Researcher: The target is the DUF4252 domain-containing protein from Prevotellaceae, and the binder is a 94-residue minibinder.
Target sequence: MKRIILTLCMTMIACITAFAQKALFDKYSETDGVSTVYISRNMMRMMGNVRAGNKDISKIASRLDYLKILSCERPSLIPSIKKSAQSIFNQQKYSIVMQVNEGGEHTTIYERHYPNGKNEFTLLAIERNEITIINLLGNISLQDIQGIAGGK
Starting binder sequence: DEEKELFRELRNLLIALVIIAALPAAKLYLRNAGDDDDDDDDGLYMTKSALDRLYRKAQRQVDRSDNEDEREFYLSILSQFSQFLSFYRRRKRR

Predicted starting complex, target first:
Amino acid sequence: MKRIILTLCMTMIACITAFAQKALFDKYSETDGVSTVYISRNMMRMMGNVRAGNKDISKIASRLDYLKILSCERPSLIPSIKKSAQSIFNQQKYSIVMQVNEGGEHTTIYERHYPNGKNEFTLLAIERNEITIINLLGNISLQDIQGIAGGK
Amino acid sequence: DEEKELFRELRNLLIALVIIAALPAAKLYLRNAGDDDDDDDDGLYMTKSALDRLYRKAQRQVDRSDNEDEREFYLSILSQFSQFLSFYRRRKRR
């Protein structure tokens, strides 16, 4: 009984957090000065071979449910976007994979594991004149990504 | 120091993943739009403005790079942008 209830609660929390990040991107998709890009699983499956330089990223792309990017180069909007994004990540139990501050740029890579075996990765890069959020979800691991980056 | 290098590689791959996937997706969407009618579909609003922003992001990575492999990586991405912009202009003239 208690184990079943705990499992249901954890599943519900995972669903809610997925909707929360979708709400972030949807909110700003209608905002002047903010560019959003969404690439669906069906679109990625139709692309065929996908390469970045010498690296073949087709295996990663074929395992993704979606790719999203939010970009804003309007400084007056950056504080509010930053606050909204950080609030979501702090409340939703994301784990920090890596975080670097260099010069005026703050970059954090977040990771979240879901009970269905899927993983979510989010890059949040904040500069004086630009904020970038890259979000992806899929049947991929940090090791899959690192294998492409380090090797091929 | 090793952690910084791993961070740069991971960051670069994530940025490239989105940028590189965005270009083929836009090409495929434009090809499938064909002779229909409308301007319409959401993937196409990876519009010239959004693509220009992604292009500038790749350029900044080239400019910031102190690593020849990283620079060549982003130069490859910029080359793909050039090919896409040619394709996009042909479609708009139609």
The structures and the binding effects discussed here are all computed; they may be plausible, but none has been measured. The first mutant is G43D/S49N. Both residues are in the binder's helix 2, and neither Gly43 nor Ser49 has a steady contact with the target. In which direction does G43D/S49N push binding?

Modeller: Upward, by prediction, so this mutant becomes the baseline. Asp43 now hydrogen-bonds to target Ser40 through both its backbone and its side chain, and it also rests against target Met43. Asn49 only grazes target Ser35. A likely reason is that Asp brings a polar side chain to a polar serine where Gly had none, though the two changes are not separated.

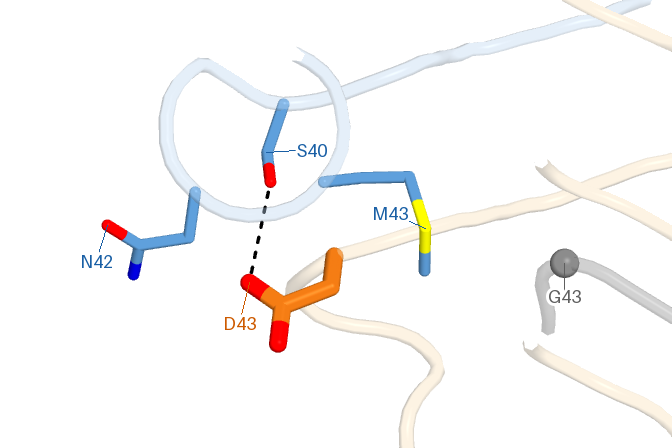
G43D in close-up, with the old residue in gray, the new side chain in orange and target residues Ser40, Asn42 and Met43 in blue. Dashes in these pictures mark polar contacts in a single prediction; the text follows the consensus of the predictions, so the two can differ.

Researcher: The next mutant is F7K/A21L/L28Q, all in helix 1. Phe7 lies against target Met98, Val100, Thr107 and Ile109. Ala21 touches target Met47, and Leu28 touches target Met43 and Met46. What does this do to the interaction with the target?

Modeller: Nothing notable; the predicted interaction holds, and the baseline stays as it is. Lys7 keeps only the Met98 contact. Leu21 reaches target Ile57 and Leu67, while Gln28 keeps Met43 alone. Perhaps the extra apolar surface of Leu21 offsets what the two polar replacements give up, but the mutant cannot show that directly.

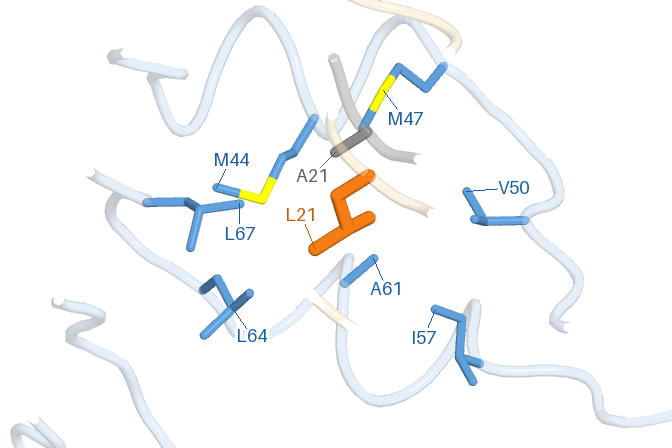
A21L in close-up, with target residues Met44, Met47, Val50, Ile57, Ala61, Leu64 and Leu67.

Researcher: F7K comes up again in F7K/L14F/D40L. Phe7 has the contacts just described. Leu14, also in helix 1, touches target Leu123, and Asp40, in helix 2, has no steady contact. Is F7K/L14F/D40L tolerated without loss of affinity?

Modeller: Yes, and affinity is predicted to improve, so this is the new baseline. Phe14 now meets target Ile109, Phe121, Leu123, Ile134, Leu136 and Ile145. Lys7 touches Met98 and Val100, and its side chain hydrogen-bonds to the backbone of target Gln99. Leu40 lightly brushes Met43 and Met46. The large aromatic ring of Phe14 probably suits this apolar pocket, though the gain belongs to the three changes together.

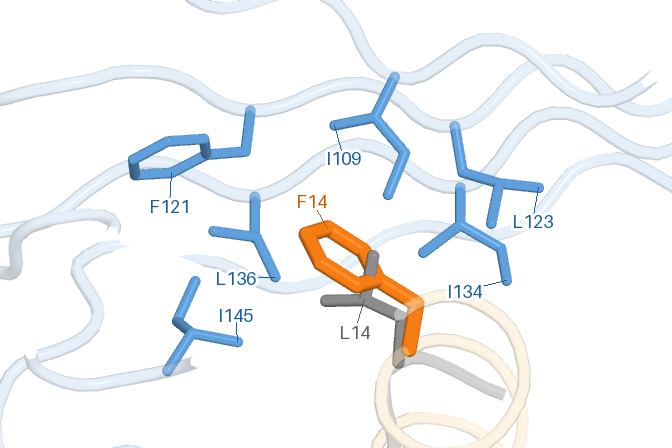
L14F in close-up, with target residues Ile109, Phe121, Leu123, Ile134, Leu136 and Ile145.

Researcher: Now K7I/A22I/D42N/L54A. Lys7 has the contacts you just gave. In helix 1, Ala22 lightly touches target Ile39. In helix 2, Asp42 grazes target Tyr38 and Ser40, and Leu54 grazes target Val37 and Ile69. In which direction does it push binding?

Modeller: Downward, by prediction; the baseline is kept. Ile7 still touches Met98 and Val100 but loses the hydrogen bond to Gln99. Ile22 gains target Val37, Asn42 stays much as Asp42 was, and Ala54 has no steady contact. One plausible factor is that Ile7 cannot hydrogen-bond through its side chain, but four changes arrive at once.

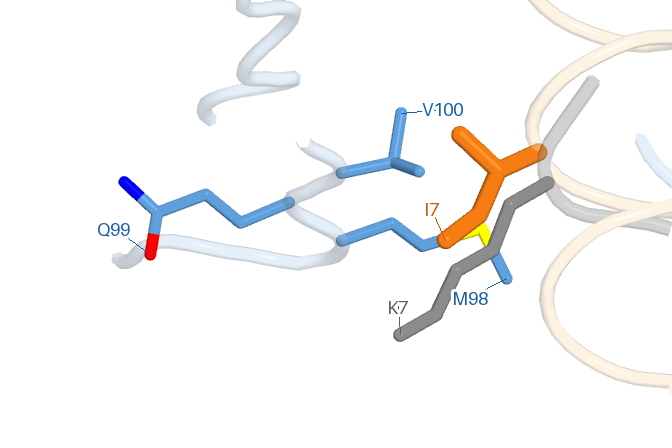
K7I in close-up, with target residues Met98, Gln99 and Val100.

Researcher: The next mutant is L28Q/T47D/F73V. Leu28 touches target Met43, Met46 and Met47. Thr47, in helix 2, lies on target Ser35 and Thr36, pairs with Thr36 backbone to backbone, and also hydrogen-bonds to that backbone through its side chain. Phe73, in helix 3, touches target Ala52. What does the mutant do to the interaction?

Modeller: It is predicted to loosen it, so the baseline stays. Gln28 has no steady contact. Asp47 keeps the backbone pairing and hydrogen-bonds to Ser35, but its side chain no longer bonds to the Thr36 backbone. Val73 only skims target Lys55. A polar Gln is probably a poor match for the methionines near position 28, yet the blame cannot be divided among the three.

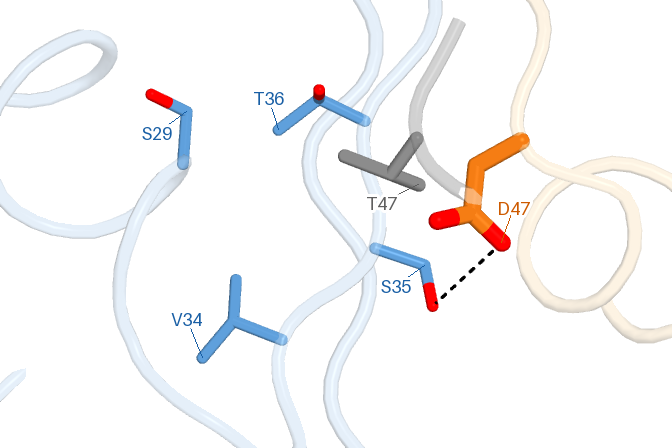
T47D in close-up, with target residues Ser29, Val34, Ser35 and Thr36.

Researcher: Next is M46F/R64A/Q80A. In helix 2, Met46 touches target Val37, and Arg64 forms salt bridges with target Glu105 and Glu127. Gln80, in helix 3, hydrogen-bonds to the backbone of target Arg51. Is the mutant tolerated without loss of affinity?

Modeller: No, much of the affinity is predicted to be lost, and the baseline stands. The model does not settle on a reliable placement for this mutant, so there are no new contacts to interpret. R64A removes a positive charge that faces two glutamates, which may contribute, but this trial isolates none of the changes.

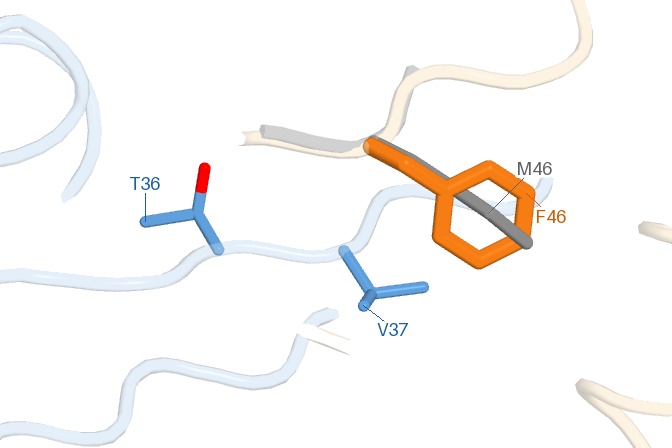
M46F in close-up, with target residues Thr36 and Val37.

Researcher: Consider R8Q/D43E/T47R/K57P. Arg8, in helix 1, has a salt bridge with target Glu102. The others are in helix 2: Asp43 bonds to Ser40 and Asn42, Thr47 has the Ser35 and Thr36 contacts described earlier, and Lys57 has a salt bridge with target Glu130 and a hydrogen bond to Thr132. In which direction does the mutant push binding?

Modeller: Sharply downward, by prediction, so the baseline is unchanged. Again the model gives no trustworthy placement, and the new contacts cannot be read. R8Q and K57P each remove a positive charge that faces a target glutamate, a reasonable suspect, but the four changes are not separated.

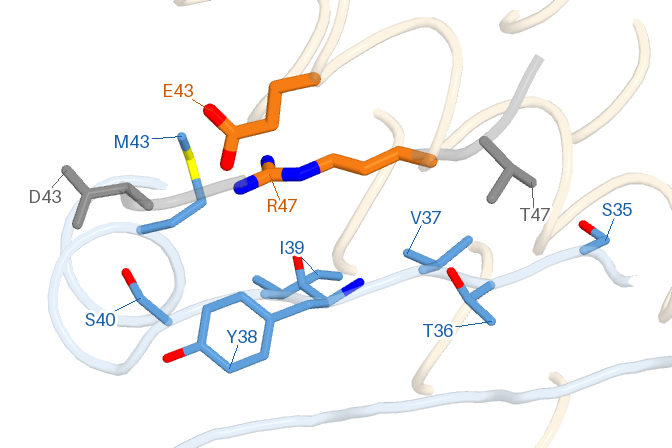
D43E and T47R in close-up, with target residues Ser35, Thr36, Val37, Tyr38, Ile39, Ser40 and Met43.

Researcher: Then L13A/Y45H/E70L/E72D. Leu13, in helix 1, touches target Ile145, Ile148 and Ala149. Tyr45, in helix 2, touches target Ser29 and pairs with Tyr38 through the backbone. Glu70 and Glu72, in helix 3, have no steady contact. What does the mutant do to the interaction?

Modeller: It is predicted to tighten it, and this becomes the baseline. Ala13 keeps only Ile145, and His45 loses its steady contacts. Leu70 gains Ala149, while Asp72 still touches nothing steadily. The binder also shifts on the target, and Arg11 adds a salt bridge with Glu102. Replacing charged Glu70 with apolar Leu beside Ala149 may help, but the shift makes any single credit unsafe.

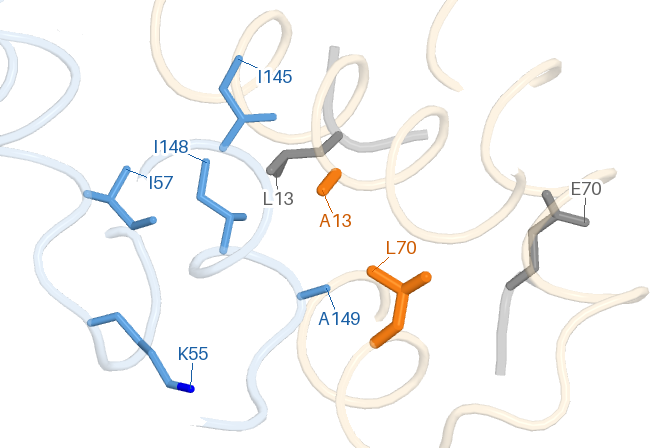
L13A and E70L in close-up, with target residues Lys55, Ile57, Ile145, Ile148 and Ala149.

Researcher: R60F is a single change in helix 2. Arg60 has a salt bridge with target Glu127. Is R60F tolerated without loss of affinity?

Modeller: No, a large loss of affinity is predicted, and the baseline stays. Phe60 has no steady contact with the target, and the Arg11 salt bridge with Glu102 goes too. The likely reason is charge: Phe cannot replace the positive group that Arg60 offers to Glu127.

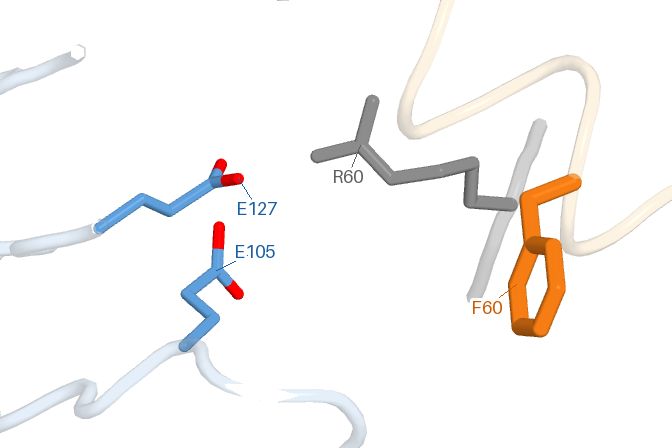
R60F in close-up, with target residues Glu105 and Glu127.

Researcher: What about K7L/V18M/A25L/L54W? Lys7 touches target Met98 and hydrogen-bonds to the Gln99 backbone. Also in helix 1, Val18 lies against target Leu67, Ile69 and Ile134, and Ala25 against Ile39 and Met43. Leu54, in helix 2, touches Ile69 and Ile134. In which direction does it push binding?

Modeller: Far downward, by prediction; the baseline is kept. Leu7 touches Met98 and Val100 without the hydrogen bond. Met18 loses Leu67, Leu25 has no steady contact, and Trp54 trades Ile134 for target Val37. The binder shifts as well. The larger side chains at 18, 25 and 54 may not fit the space available, though no single change can be blamed.

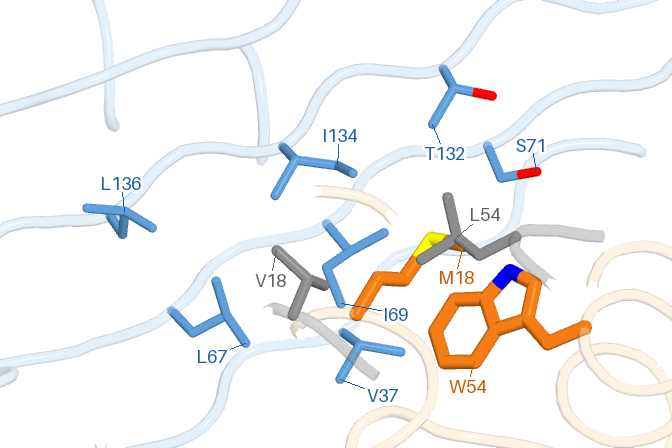
V18M and L54W in close-up, with target residues Val37, Leu67, Ile69, Ser71, Thr132, Ile134 and Leu136.

Researcher: The next mutant is R11N/R60Q. Arg11, in helix 1, has salt bridges with target Glu102 and Glu105 and touches Val100 and Thr107. Arg60 has its salt bridge with Glu127. What does the mutant do to the interaction?

Modeller: It is predicted to loosen it greatly, so the baseline remains. Asn11 touches only target Met98, Gln60 merely grazes Glu127, and the binder shifts. Both replacements are uncharged, so losing positive charge opposite glutamates is the probable reason. The pair does not show how much each position contributes.

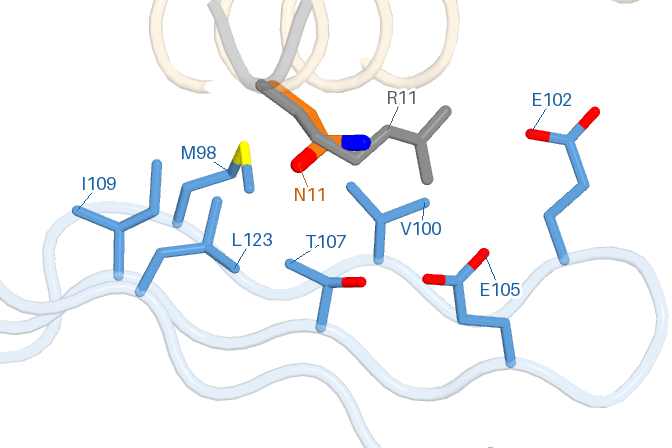
R11N in close-up, with target residues Met98, Val100, Glu102, Glu105, Thr107, Ile109 and Leu123.

Researcher: F73V returns, this time alone. In the current baseline, Phe73 lies against target Ile57 and Ile148. Is F73V tolerated without loss of affinity?

Modeller: Yes, and affinity is predicted to improve by a wide margin, making this the new baseline. Val73 keeps Ile57 and gives up Ile148. Elsewhere, Lys4 gains a hydrogen bond to the backbone of target Asn101 and Lys57 a salt bridge with Glu130, while Arg11 loses its salt bridge with Glu102. The smaller side chain may simply fit better here, but the contacts do not fully explain so large a gain.

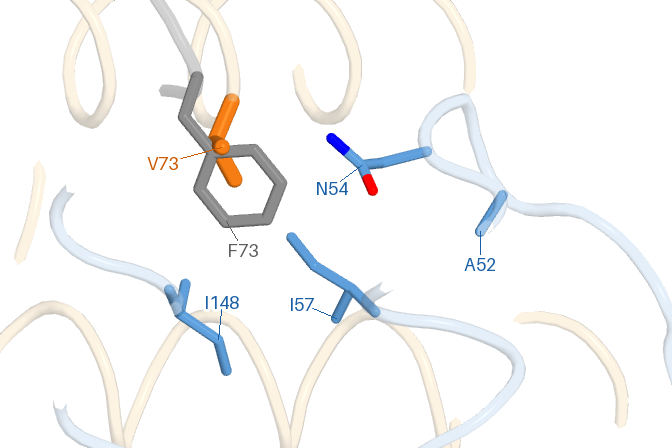
F73V in close-up, with target residues Ala52, Asn54, Ile57 and Ile148.

Researcher: Now A21L/M46F/Y74F. Ala21 lightly touches target Met44, Met47, Ala61, Leu64 and Leu67. Met46 grazes several residues from Ser29 to Val37, and Tyr74, in helix 3, has no steady contact. In which direction does the mutant push binding?

Modeller: Downward, by prediction, so the baseline holds. Leu21 presses on Met44, Ile57, Ala61 and Leu67, and Phe46 on Val37; Phe74 still has no steady contact. Leu10 and Ala13 both lose target Ile145. The extra bulk may disturb neighbouring contacts, so closer local contact does not guarantee a better prediction.

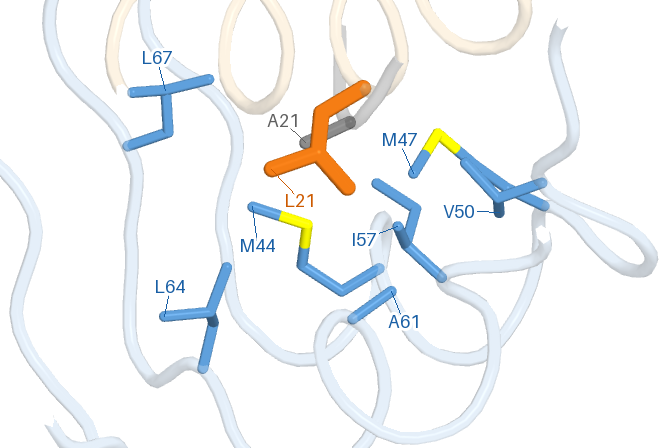
A21L in close-up, with target residues Met44, Met47, Val50, Ile57, Ala61, Leu64 and Leu67.

Researcher: E9S/F14L/L17E is next, all in helix 1. Glu9 grazes target Ala149. Phe14 fills the pocket of Ile109, Phe121, Leu123, Ile134, Leu136 and Ile145. Leu17 touches Ile60, Ala61 and Ile148. What does the mutant do to the interaction?

Modeller: It is predicted to loosen it severely, and the baseline stays. Ser9 is little different from Glu9. Leu14 keeps only Ile109, Leu123 and Ile145, and Glu17 keeps Ile60 and Ile148. A charged Glu17 against apolar residues is a likely problem, as is the smaller side chain at 14, but the two are not separated.

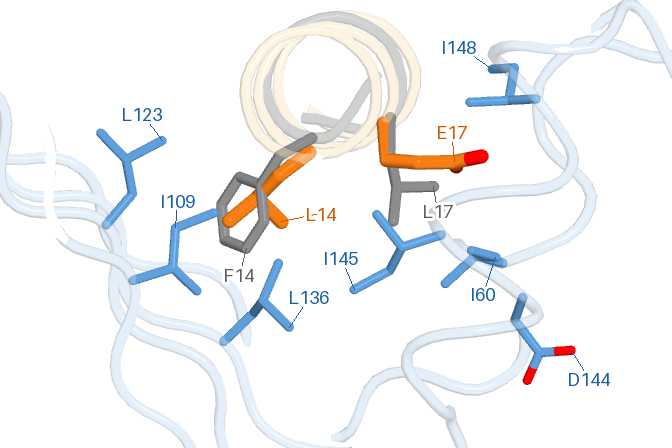
F14L and L17E in close-up, with target residues Ile60, Ile109, Leu123, Leu136, Asp144, Ile145 and Ile148.

Researcher: L17R changes that position alone. Leu17 still sits against target Ile60, Ala61 and Ile148. Is L17R tolerated without loss of affinity?

Modeller: No, a large loss is predicted, so the baseline is retained. Arg17 touches target Lys55 and Ile148 and hydrogen-bonds to the Ile148 backbone, but it loses Ile60 and Ala61. The binder shifts, and Lys4 loses its contacts with Val100, Asn101 and Glu102. The probable reason is that a charged side chain suits this apolar site poorly, even with a new hydrogen bond.

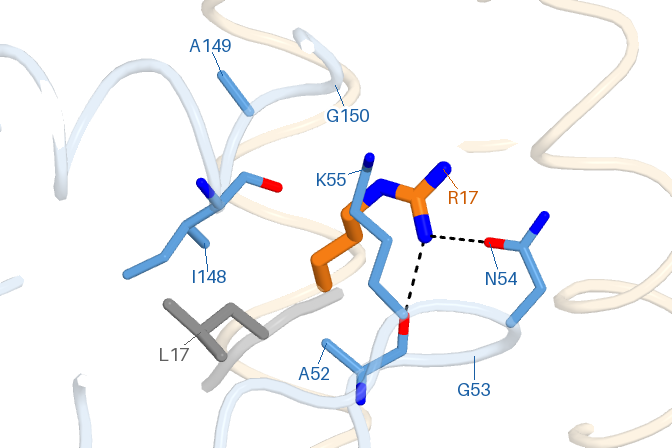
L17R in close-up, with target residues Ala52, Gly53, Asn54, Lys55, Ile148, Ala149 and Gly150.

Researcher: Then I15L/A21K/R53E/L70Q. Ile15 grazes target Leu123, and Ala21 has the light contacts given before. Arg53, in helix 2, has a salt bridge with target Glu73 and hydrogen bonds to Ser35 and Ser71. Leu70 touches Ala149. In which direction does it push binding?

Modeller: Steeply downward, by prediction; the baseline is unchanged. Leu15 touches target Ile134, Lys21 touches Met44, Ala61 and Leu67, and Gln70 keeps Ala149. Glu53 still hydrogen-bonds to both serines, but its negative charge now sits close to Glu73. That repulsion is a likely contributor, though the binder shifts and four changes are mixed.

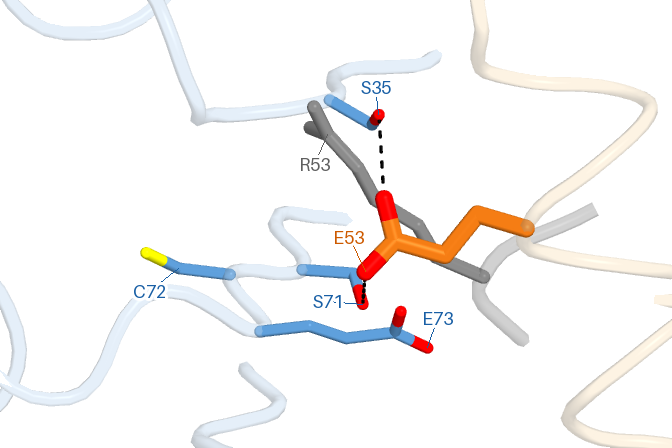
R53E in close-up, with target residues Ser35, Ser71, Cys72 and Glu73.

Researcher: The next mutant is L10F/F14M/S76K. Leu10, in helix 1, touches target Met98, Ile109, Leu142, Ile145 and Gln146. Phe14 has its pocket contacts, and Ser76, in helix 3, grazes Ala52, Gly53 and Asn54. What does it do to the interaction?

Modeller: It is predicted to loosen it heavily, so the baseline stands. Phe10 loses Ile109 and Ile145, Met14 loses Ile134, and Lys76 only skims Gly53. The side chains at 10 and 14 may be the wrong size or shape for these apolar sites, but the trial does not isolate either.

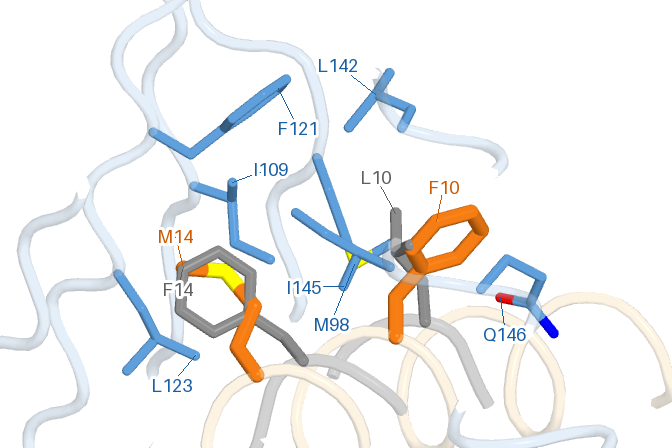
F14M and L10F in close-up, with target residues Met98, Ile109, Phe121, Leu123, Leu142, Ile145 and Gln146.

Researcher: That was the last mutant. Which design is the overall best?

Modeller: The baseline set by F73V. It carries G43D/S49N, F7K/L14F/D40L, L13A/Y45H/E70L/E72D and F73V, and its predicted binding is far better than the starting design's.
Final binder sequence: DEEKELKRELRNAFIALVIIAALPAAKLYLRNAGDDDDDLDDDLHMTKNALDRLYRKAQRQVDRSDNEDLRDVYLSILSQFSQFLSFYRRRKRR

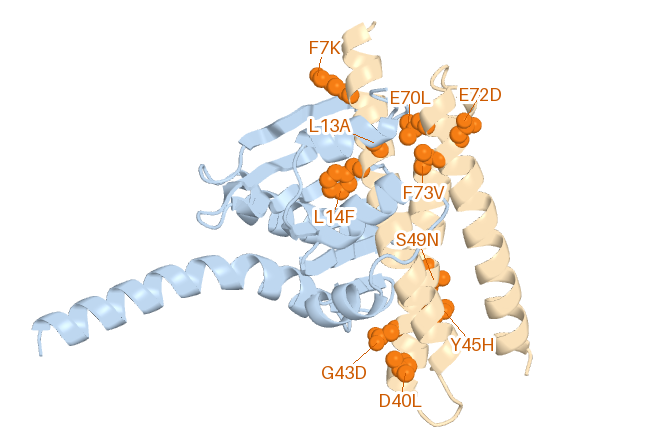
The whole final complex, with the target in pale blue, the binder in pale orange and the side chains that differ from the start as orange spheres.

Researcher: So what does this target want from a binder?

Modeller: The predictions favor an apolar ridge on helix 1 flanked by positive charge. Leu10, Phe14, Leu17 and Val18 form the ridge's centre. Position 17 has the clearest evidence: Arg alone is predicted to be very harmful, and Glu appears in another poor mutant. Phe looks best at 14, since Leu and Met both occur in much weaker mutants, though never alone.

Around the ridge, the target presents glutamates. Arg8, Arg11, Arg53, Arg56, Lys57 and Arg60 answer them with positive charge. Only Arg60 is tested singly, where Phe costs a great deal; the evidence at 8, 11, 53 and 57 comes from combined changes, and Arg56 is never changed. Lys7 appears to suit its site by combining apolar contact with a hydrogen bond, but its replacements by Ile and Leu are also tested only in company.

Size needs care. Val73 is strongly favored over Phe in the later pose, although the same change sits in a weaker mutant earlier. Leu at 21 brings more contact but no predicted gain in either mutant that carries it. What to avoid, then, is charge on the apolar ridge, loss of positive charge facing the glutamates, and bulk added only to gain contacts.